Client: The target is GD13993, from the melanogaster subgroup, possibly just one domain: MPTFEEIVEKAKNFKNLPSKEEFLEFYGYYKQATVGDCNIEEPEDEEKKARYNAWKSKAGLTAEDAKAYYIEVYKKYAPQYE

The starting antibody Fv, numbered sequentially along each chain, is: VH: QVQLQQSGAEVKKPGESLKISCKGSGYDFTDYAIGWVRQMPGKGLEWMGIILPPIDVARYSPSFQGQVTISADKSISTAYMQWSSLKASDTAMYYCARFNRRRRRPRRGEEEPRPFIWGQGTMVTVSS VL: DIQMTQSPSTLSASVGDRVTITCRASQSIRSRLAWYQQKPGKAPKLLIYQASTLQSGVPSRFSGSESGTEFTLTISSLQPDDFATYYCQQYFGLSGTFGQGTKLEIK

The predicted pose of the binder on its target:
Amino acid sequence: MPTFEEIVEKAKNFKNLPSKEEFLEFYGYYKQATVGDCNIEEPEDEEKKARYNAWKSKAGLTAEDAKAYYIEVYKKYAPQYE
Amino acid sequence: QVQLQQSGAEVKKPGESLKISCKGSGYDFTDYAIGWVRQMPGKGLEWMGIILPPIDVARYSPSFQGQVTISADKSISTAYMQWSSLKASDTAMYYCARFNRRRRRPRRGEEEPRPFIWGQGTMVTVSS
Amino acid sequence: DIQMTQSPSTLSASVGDRVTITCRASQSIRSRLAWYQQKPGKAPKLLIYQASTLQSGVPSRFSGSESGTEFTLTISSLQPDDFATYYCQQYFGLSGTFGQGTKLEIK
């Protein structure tokens, strides 16, 4: 089974850019997996606020669970972007 | 208070369709995975599969792939298991179980998180 | 898919005995192992999770241990209430595969 690190690299190399909503699914789990619970103040910029909200919504997941969800998100989108 | 309420017992004939439900309450349903477990009379617990409402995905244990459909309706906080054509061998107890998010080590006075919160089960009987 | 091999399938013992039940995982599951007790007509009751953490309210005669991919449930001095069926369950990642079960019977 590929590691989280291997899956992250594969997702970076998608042939086409994911939509904003799809990117935020990856981003939220990625930040929760690599940093933990959201530890920044809510930004004022709307684009940065979307990333903040995606990350904050994953609060409570351990790194292990966040990695598992990230891999499942990858599997969900891989057929369309590899 | 987190609870999973499963639909009532069913008595069906072979060939009939069936959809049973598992309603989650006391938490944000869209944040947690729901697994399904079968137990045939006198037999062991069997993992059937999982619905991942956070990402709108269902996954199945290999022996159940193509045998049932697992789904959810997030608007009513409900997970489902569905058969298009029941067999006598589908006679079993069916449990839903919610994965708990693991948290940091509990502080003094905090309840320890169990890995799952279980529904009460739905008995399905399929006989001629 | 992660396979859990549980043994023995049936175990006969007397009150006061020390009993052990074993599960082996087909790969590393990073201590994500639970033990359940089930009596006829009841839902499974959680005894131990994270391989060795005793669930609140479970008697201290129950304990769990692990070595590599092998996990053991021990009941140090069997009581009448302990005659039941026992299951291990792995919960590594987003799956929850069970062992085959061990029926613990009165000798």

Consultant: The structures are computed, and every binding outcome derives from their predicted interfaces rather than from measurement.

Client: What does heavy-chain L52H do in the first trial?

Consultant: Predicted affinity falls sharply. Leu52, in CDR-H2, packs against target Tyr69 and Glu72, whereas the histidine variant cannot be placed reliably. A flat, polar ring may suit this spot poorly compared with an aliphatic side chain. The parent sequence stays.

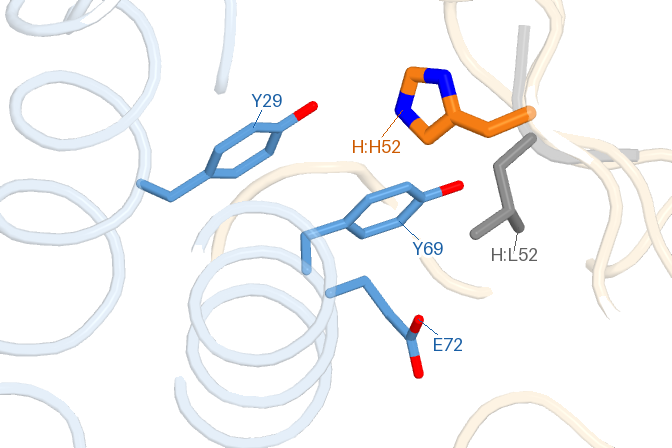
Heavy-chain L52H, overlaid on the parent pose, with target Tyr29, Tyr69 and Glu72; close-ups show old side chains gray, new ones orange and target residues blue. Dashes in these pictures mark polar contacts in a single prediction; the text counts only contacts that most of the models share.

Client: What about heavy-chain D31R/P106V with light-chain F92Y?

Consultant: Together they score far above the parent sequence and are carried forward. Heavy-chain Asp31, in CDR-H1, had no lasting contact, but arginine hydrogen-bonds to the backbone of target Ala59. Heavy-chain 106 stays unengaged, and light-chain 92 still packs against target Glu64. Heavy-chain Arg101 also trades target Ala59 and Leu61 for a salt bridge to Asp65. Added positive charge plausibly suits this acidic surface, though no single mutation can be credited.

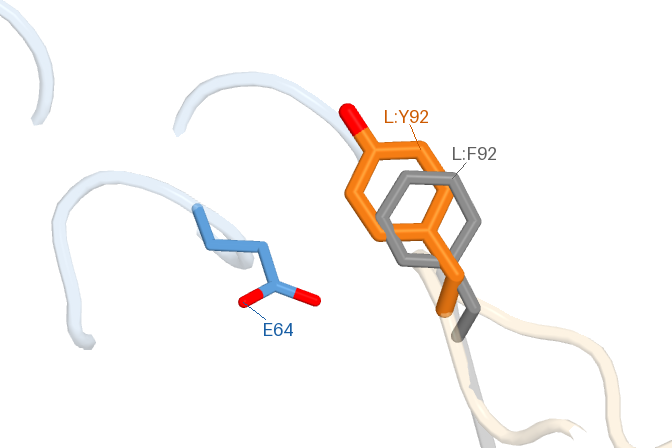
Light-chain F92Y with target Glu64.

Client: And heavy-chain P53L?

Consultant: It is expected to enhance affinity and joins the parent sequence. Neither side chain holds a target contact, so the effect may be indirect, with CDR-H2 relaxing once proline is gone. Light-chain Arg30 gains a salt bridge to target Glu64 and heavy-chain Arg102 bonds to the target's Ser57 backbone, while heavy-chain Arg31 and light-chain Tyr92 loosen their contacts.

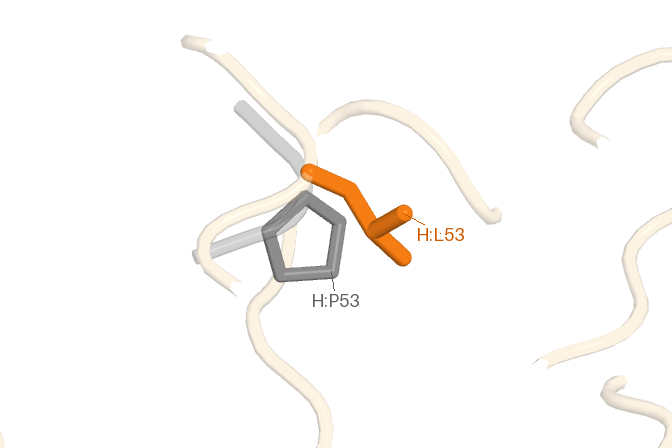
Heavy-chain P53L, with no target residue near enough to draw.

Client: What happens on reverting with light-chain Y92F?

Consultant: It scores level with the parent sequence, which keeps tyrosine. This CDR-L3 residue now only grazes target Glu64, and phenylalanine makes no persistent contact, so the hydroxyl seems to add little.

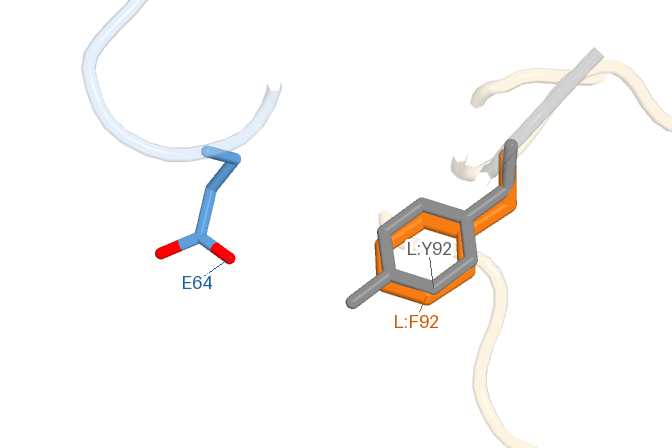
Light-chain Y92F with target Glu64.

Client: How does heavy-chain I55V/V57T/R101K fare?

Consultant: Predicted affinity holds about steady, and the mutations are dropped. In CDR-H2, Ile55 contacts target Tyr29, Tyr69, Glu72, Val73 and Lys76; the shorter valine keeps only the tyrosines. Thr57 gives up valine's packing on target Lys76 and just brushes Glu72. In CDR-H3, Lys101 rests on target Gly60 and Leu61 instead of pairing with Asp65. The pose moves, and heavy-chain Arg59 loses its salt bridge to target Glu72, but new contacts from heavy-chain Arg102 and light-chain Arg32 may compensate.

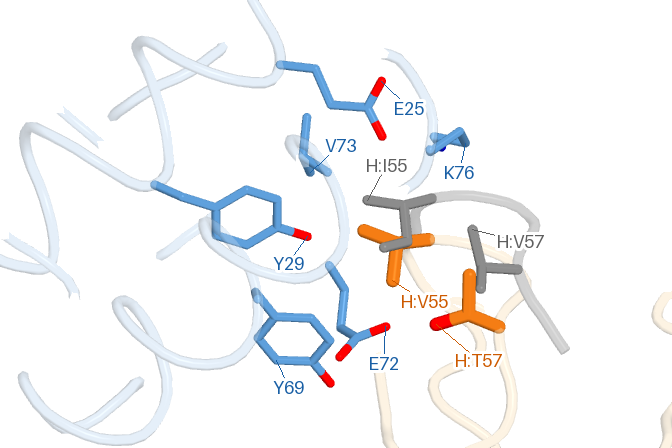
Heavy-chain I55V/V57T with target Glu25, Tyr29, Tyr69, Glu72, Val73 and Lys76.

Client: What of heavy-chain L52I/R103A with light-chain L94Y?

Consultant: The combination is computed to be highly unfavorable and is discarded. In the parent sequence, heavy-chain Leu52 and light-chain Leu94 both pack against target Tyr69, while heavy-chain Arg103 pairs with target Asp37 and bonds backbone to backbone with Gly60. The variant has no dependable pose. Altered branching, a lost charge or a bulky ring could each be responsible.

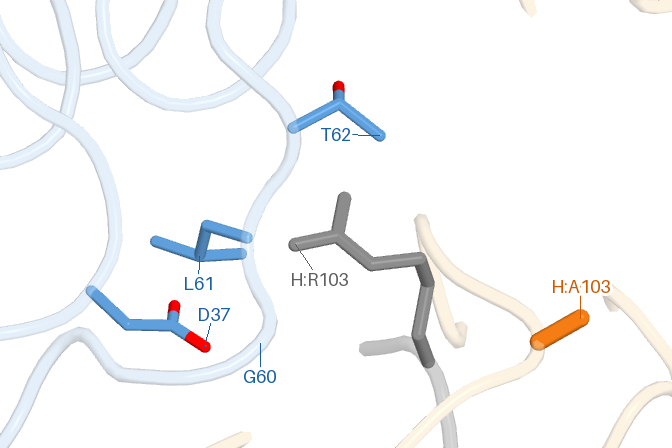
Heavy-chain R103A, overlaid on the parent pose, with target Asp37, Gly60, Leu61 and Thr62.

Client: Does light-chain Q55H matter?

Consultant: It is computed to be neutral and is not kept. Neither glutamine nor histidine engages the target from this CDR-L2 position.

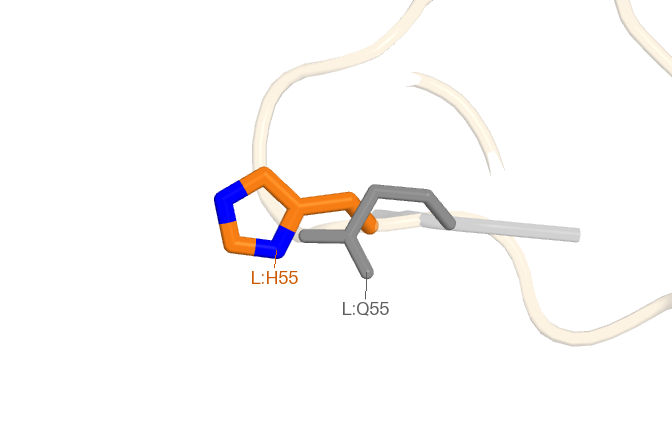
Light-chain Q55H, with no target residue close enough to show.

Client: And light-chain Y92A?

Consultant: Affinity is expected to stay much the same, so tyrosine remains. Alanine gives up the faint touch on target Glu64, which suggests that even the aromatic ring is dispensable.

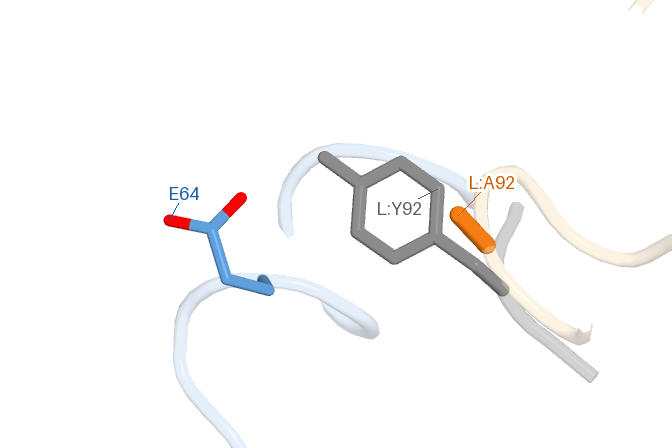
Light-chain Y92A with target Glu64.

Client: What comes of heavy-chain F99R?

Consultant: Predicted affinity rises, and the parent sequence takes on the arginine. Phe99, at the base of CDR-H3, had no stable target contact, whereas Arg99 forms a salt bridge with target Asp65. The pose adjusts: heavy-chain Arg101 leaves Asp65 for the target's Ser57 and Ala59 backbones and Gly60, and heavy-chain Val57 releases target Lys76. The gain probably comes from one arginine satisfying the acid while the other is freed to bond with backbone.

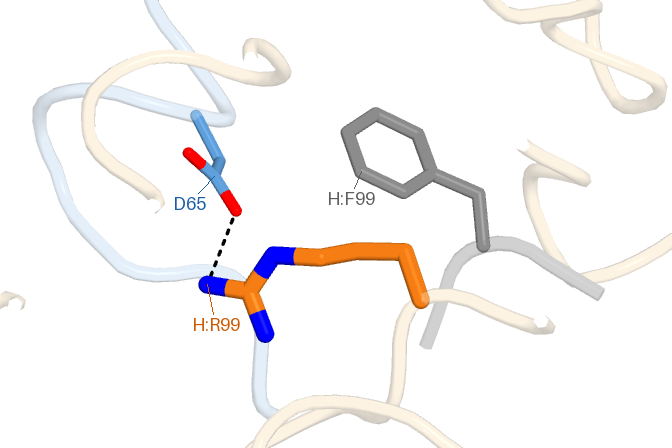
Heavy-chain F99R with target Asp65.

Client: How about heavy-chain R102K?

Consultant: It scores on a par with the parent sequence and is set aside. Lysine, like arginine, lies against target Gly60 and Thr62 and keeps the backbone-to-backbone bond with Gly60. Those contacts apparently do not need arginine's guanidinium group.

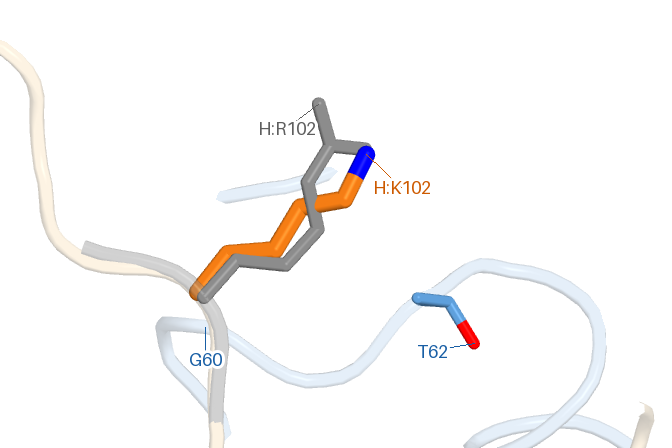
Heavy-chain R102K with target Gly60 and Thr62.

Client: What does heavy-chain P54F do?

Consultant: It is expected to reduce affinity greatly, so proline stays. Pro54, in CDR-H2, packs against target Tyr69, but phenylalanine lies against target Ser57 and Lys58 instead. Heavy-chain Arg102 gains a salt bridge to target Asp37 while losing Thr62. The large ring probably cannot occupy proline's place, and the loop may also miss proline's rigidity.

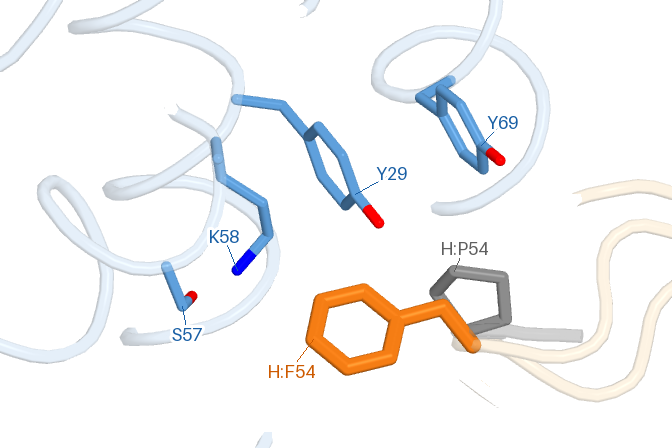
Heavy-chain P54F with target Tyr29, Ser57, Lys58 and Tyr69.

Client: And heavy-chain L52F/I55L with light-chain L94M?

Consultant: This variant scores far below the parent sequence and is dropped. All three original residues pack against target Tyr69, and light-chain Leu94, in CDR-L3, also contacts target Asp65 and Ala68. With the replacements, no trustworthy pose emerges. All are still hydrophobic, so shape seems to matter here, although the trial cannot single out a mutation.

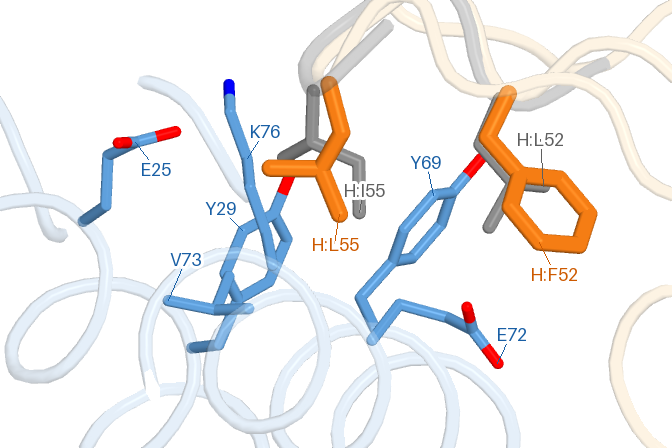
Heavy-chain L52F/I55L with target Glu25, Tyr29, Tyr69, Glu72, Val73 and Lys76.

Client: What about heavy-chain R31K?

Consultant: Predicted affinity is essentially unchanged, and arginine is retained. By now Arg31 only skims target Ser57 and Ala59, and lysine skims Ser57 alone. Either positive side chain seems adequate at this edge.

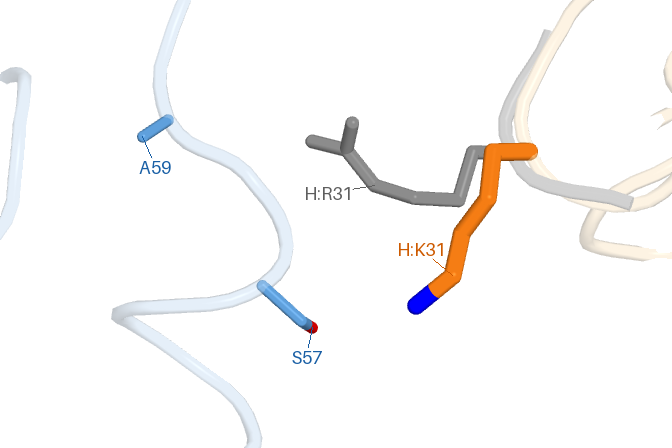
Heavy-chain R31K with target Ser57 and Ala59.

Client: How does light-chain G93Y turn out?

Consultant: It is computed to make no real difference and is not adopted. Tyrosine preserves this CDR-L3 glycine's backbone hydrogen bond to target Asp65 and adds packing against Glu64, Lys67, Ala68 and Ile71. The contacts do not explain why that extra packing brings no gain.

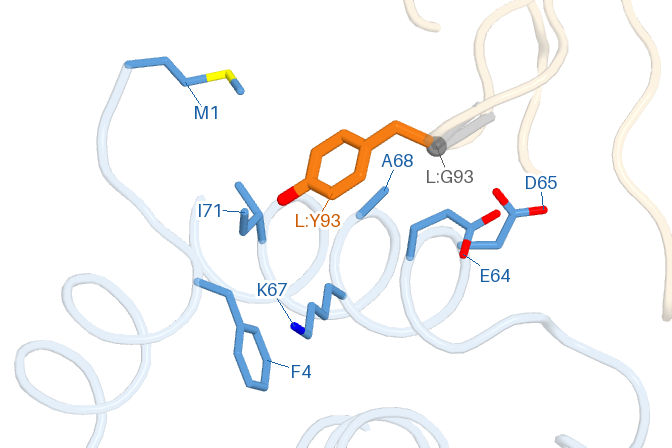
Light-chain G93Y with target Met1, Phe4, Glu64, Asp65, Lys67, Ala68 and Ile71.

Client: And light-chain R32V?

Consultant: It scores about even with the parent sequence, which stands. Arg32, in CDR-L1, packs against target Glu64 and forms a salt bridge with it, and valine does neither. That pair may be exposed enough for water to replace it cheaply.

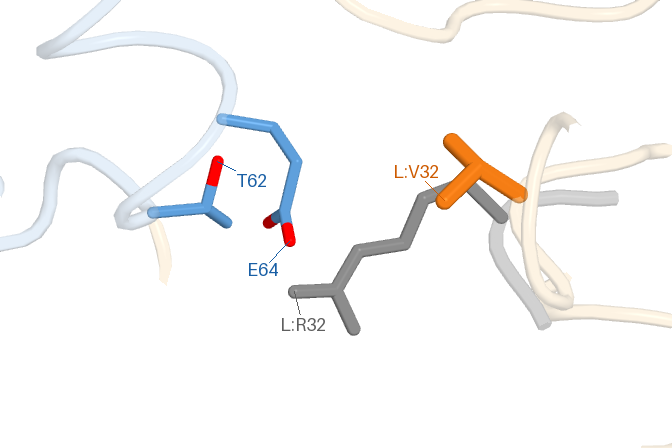
Light-chain R32V with target Thr62 and Glu64.

Client: Which design is best overall?

Consultant: The one carrying heavy-chain D31R/P53L/F99R/P106V and light-chain F92Y. It scores far above the start, with a confidently predicted interface: VH: QVQLQQSGAEVKKPGESLKISCKGSGYDFTRYAIGWVRQMPGKGLEWMGIILLPIDVARYSPSFQGQVTISADKSISTAYMQWSSLKASDTAMYYCARRNRRRRRVRRGEEEPRPFIWGQGTMVTVSS VL: DIQMTQSPSTLSASVGDRVTITCRASQSIRSRLAWYQQKPGKAPKLLIYQASTLQSGVPSRFSGSESGTEFTLTISSLQPDDFATYYCQQYYGLSGTFGQGTKLEIK

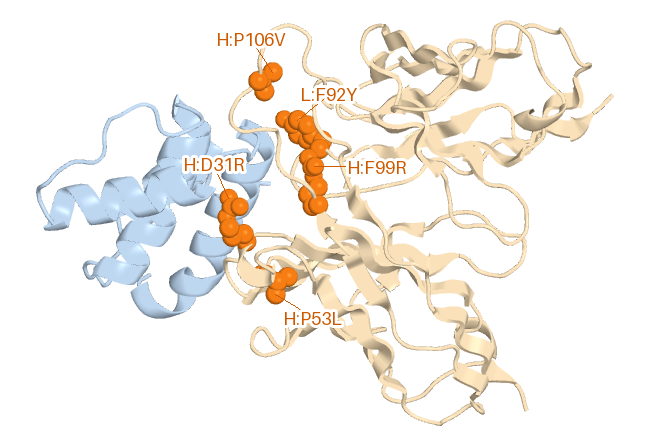
The final complex, with the target pale blue, the binder pale orange and side chains that differ from the start as orange spheres.

Client: What does this target want from a binder?

Consultant: The predictions favor compact hydrophobic side chains around target Tyr69: heavy-chain Leu52, Pro54 and Ile55, and light-chain Leu94. Valine at heavy-chain 55 is tolerated, at least in one combination.

Beside that patch, they favor positive charge, particularly heavy-chain Arg99 facing target Asp65. Heavy-chain Arg101 and Arg102 follow the target from Ser57 to Thr62, with lysine serving equally at 102, and heavy-chain Arg59 pairs with target Glu72. Leucine is preferred to proline at heavy-chain 53, probably for loop shape. Light-chain 32, 55, 92 and 93 accept the replacements tried, so an extra contact or salt bridge does not by itself raise predicted affinity.

They argue against histidine at heavy-chain 52, phenylalanine at heavy-chain 54, and reshaping heavy-chain 52 and light-chain 94 together. Every variant that alters heavy-chain Leu52 loses a reliable pose, so that leucine is best left in place.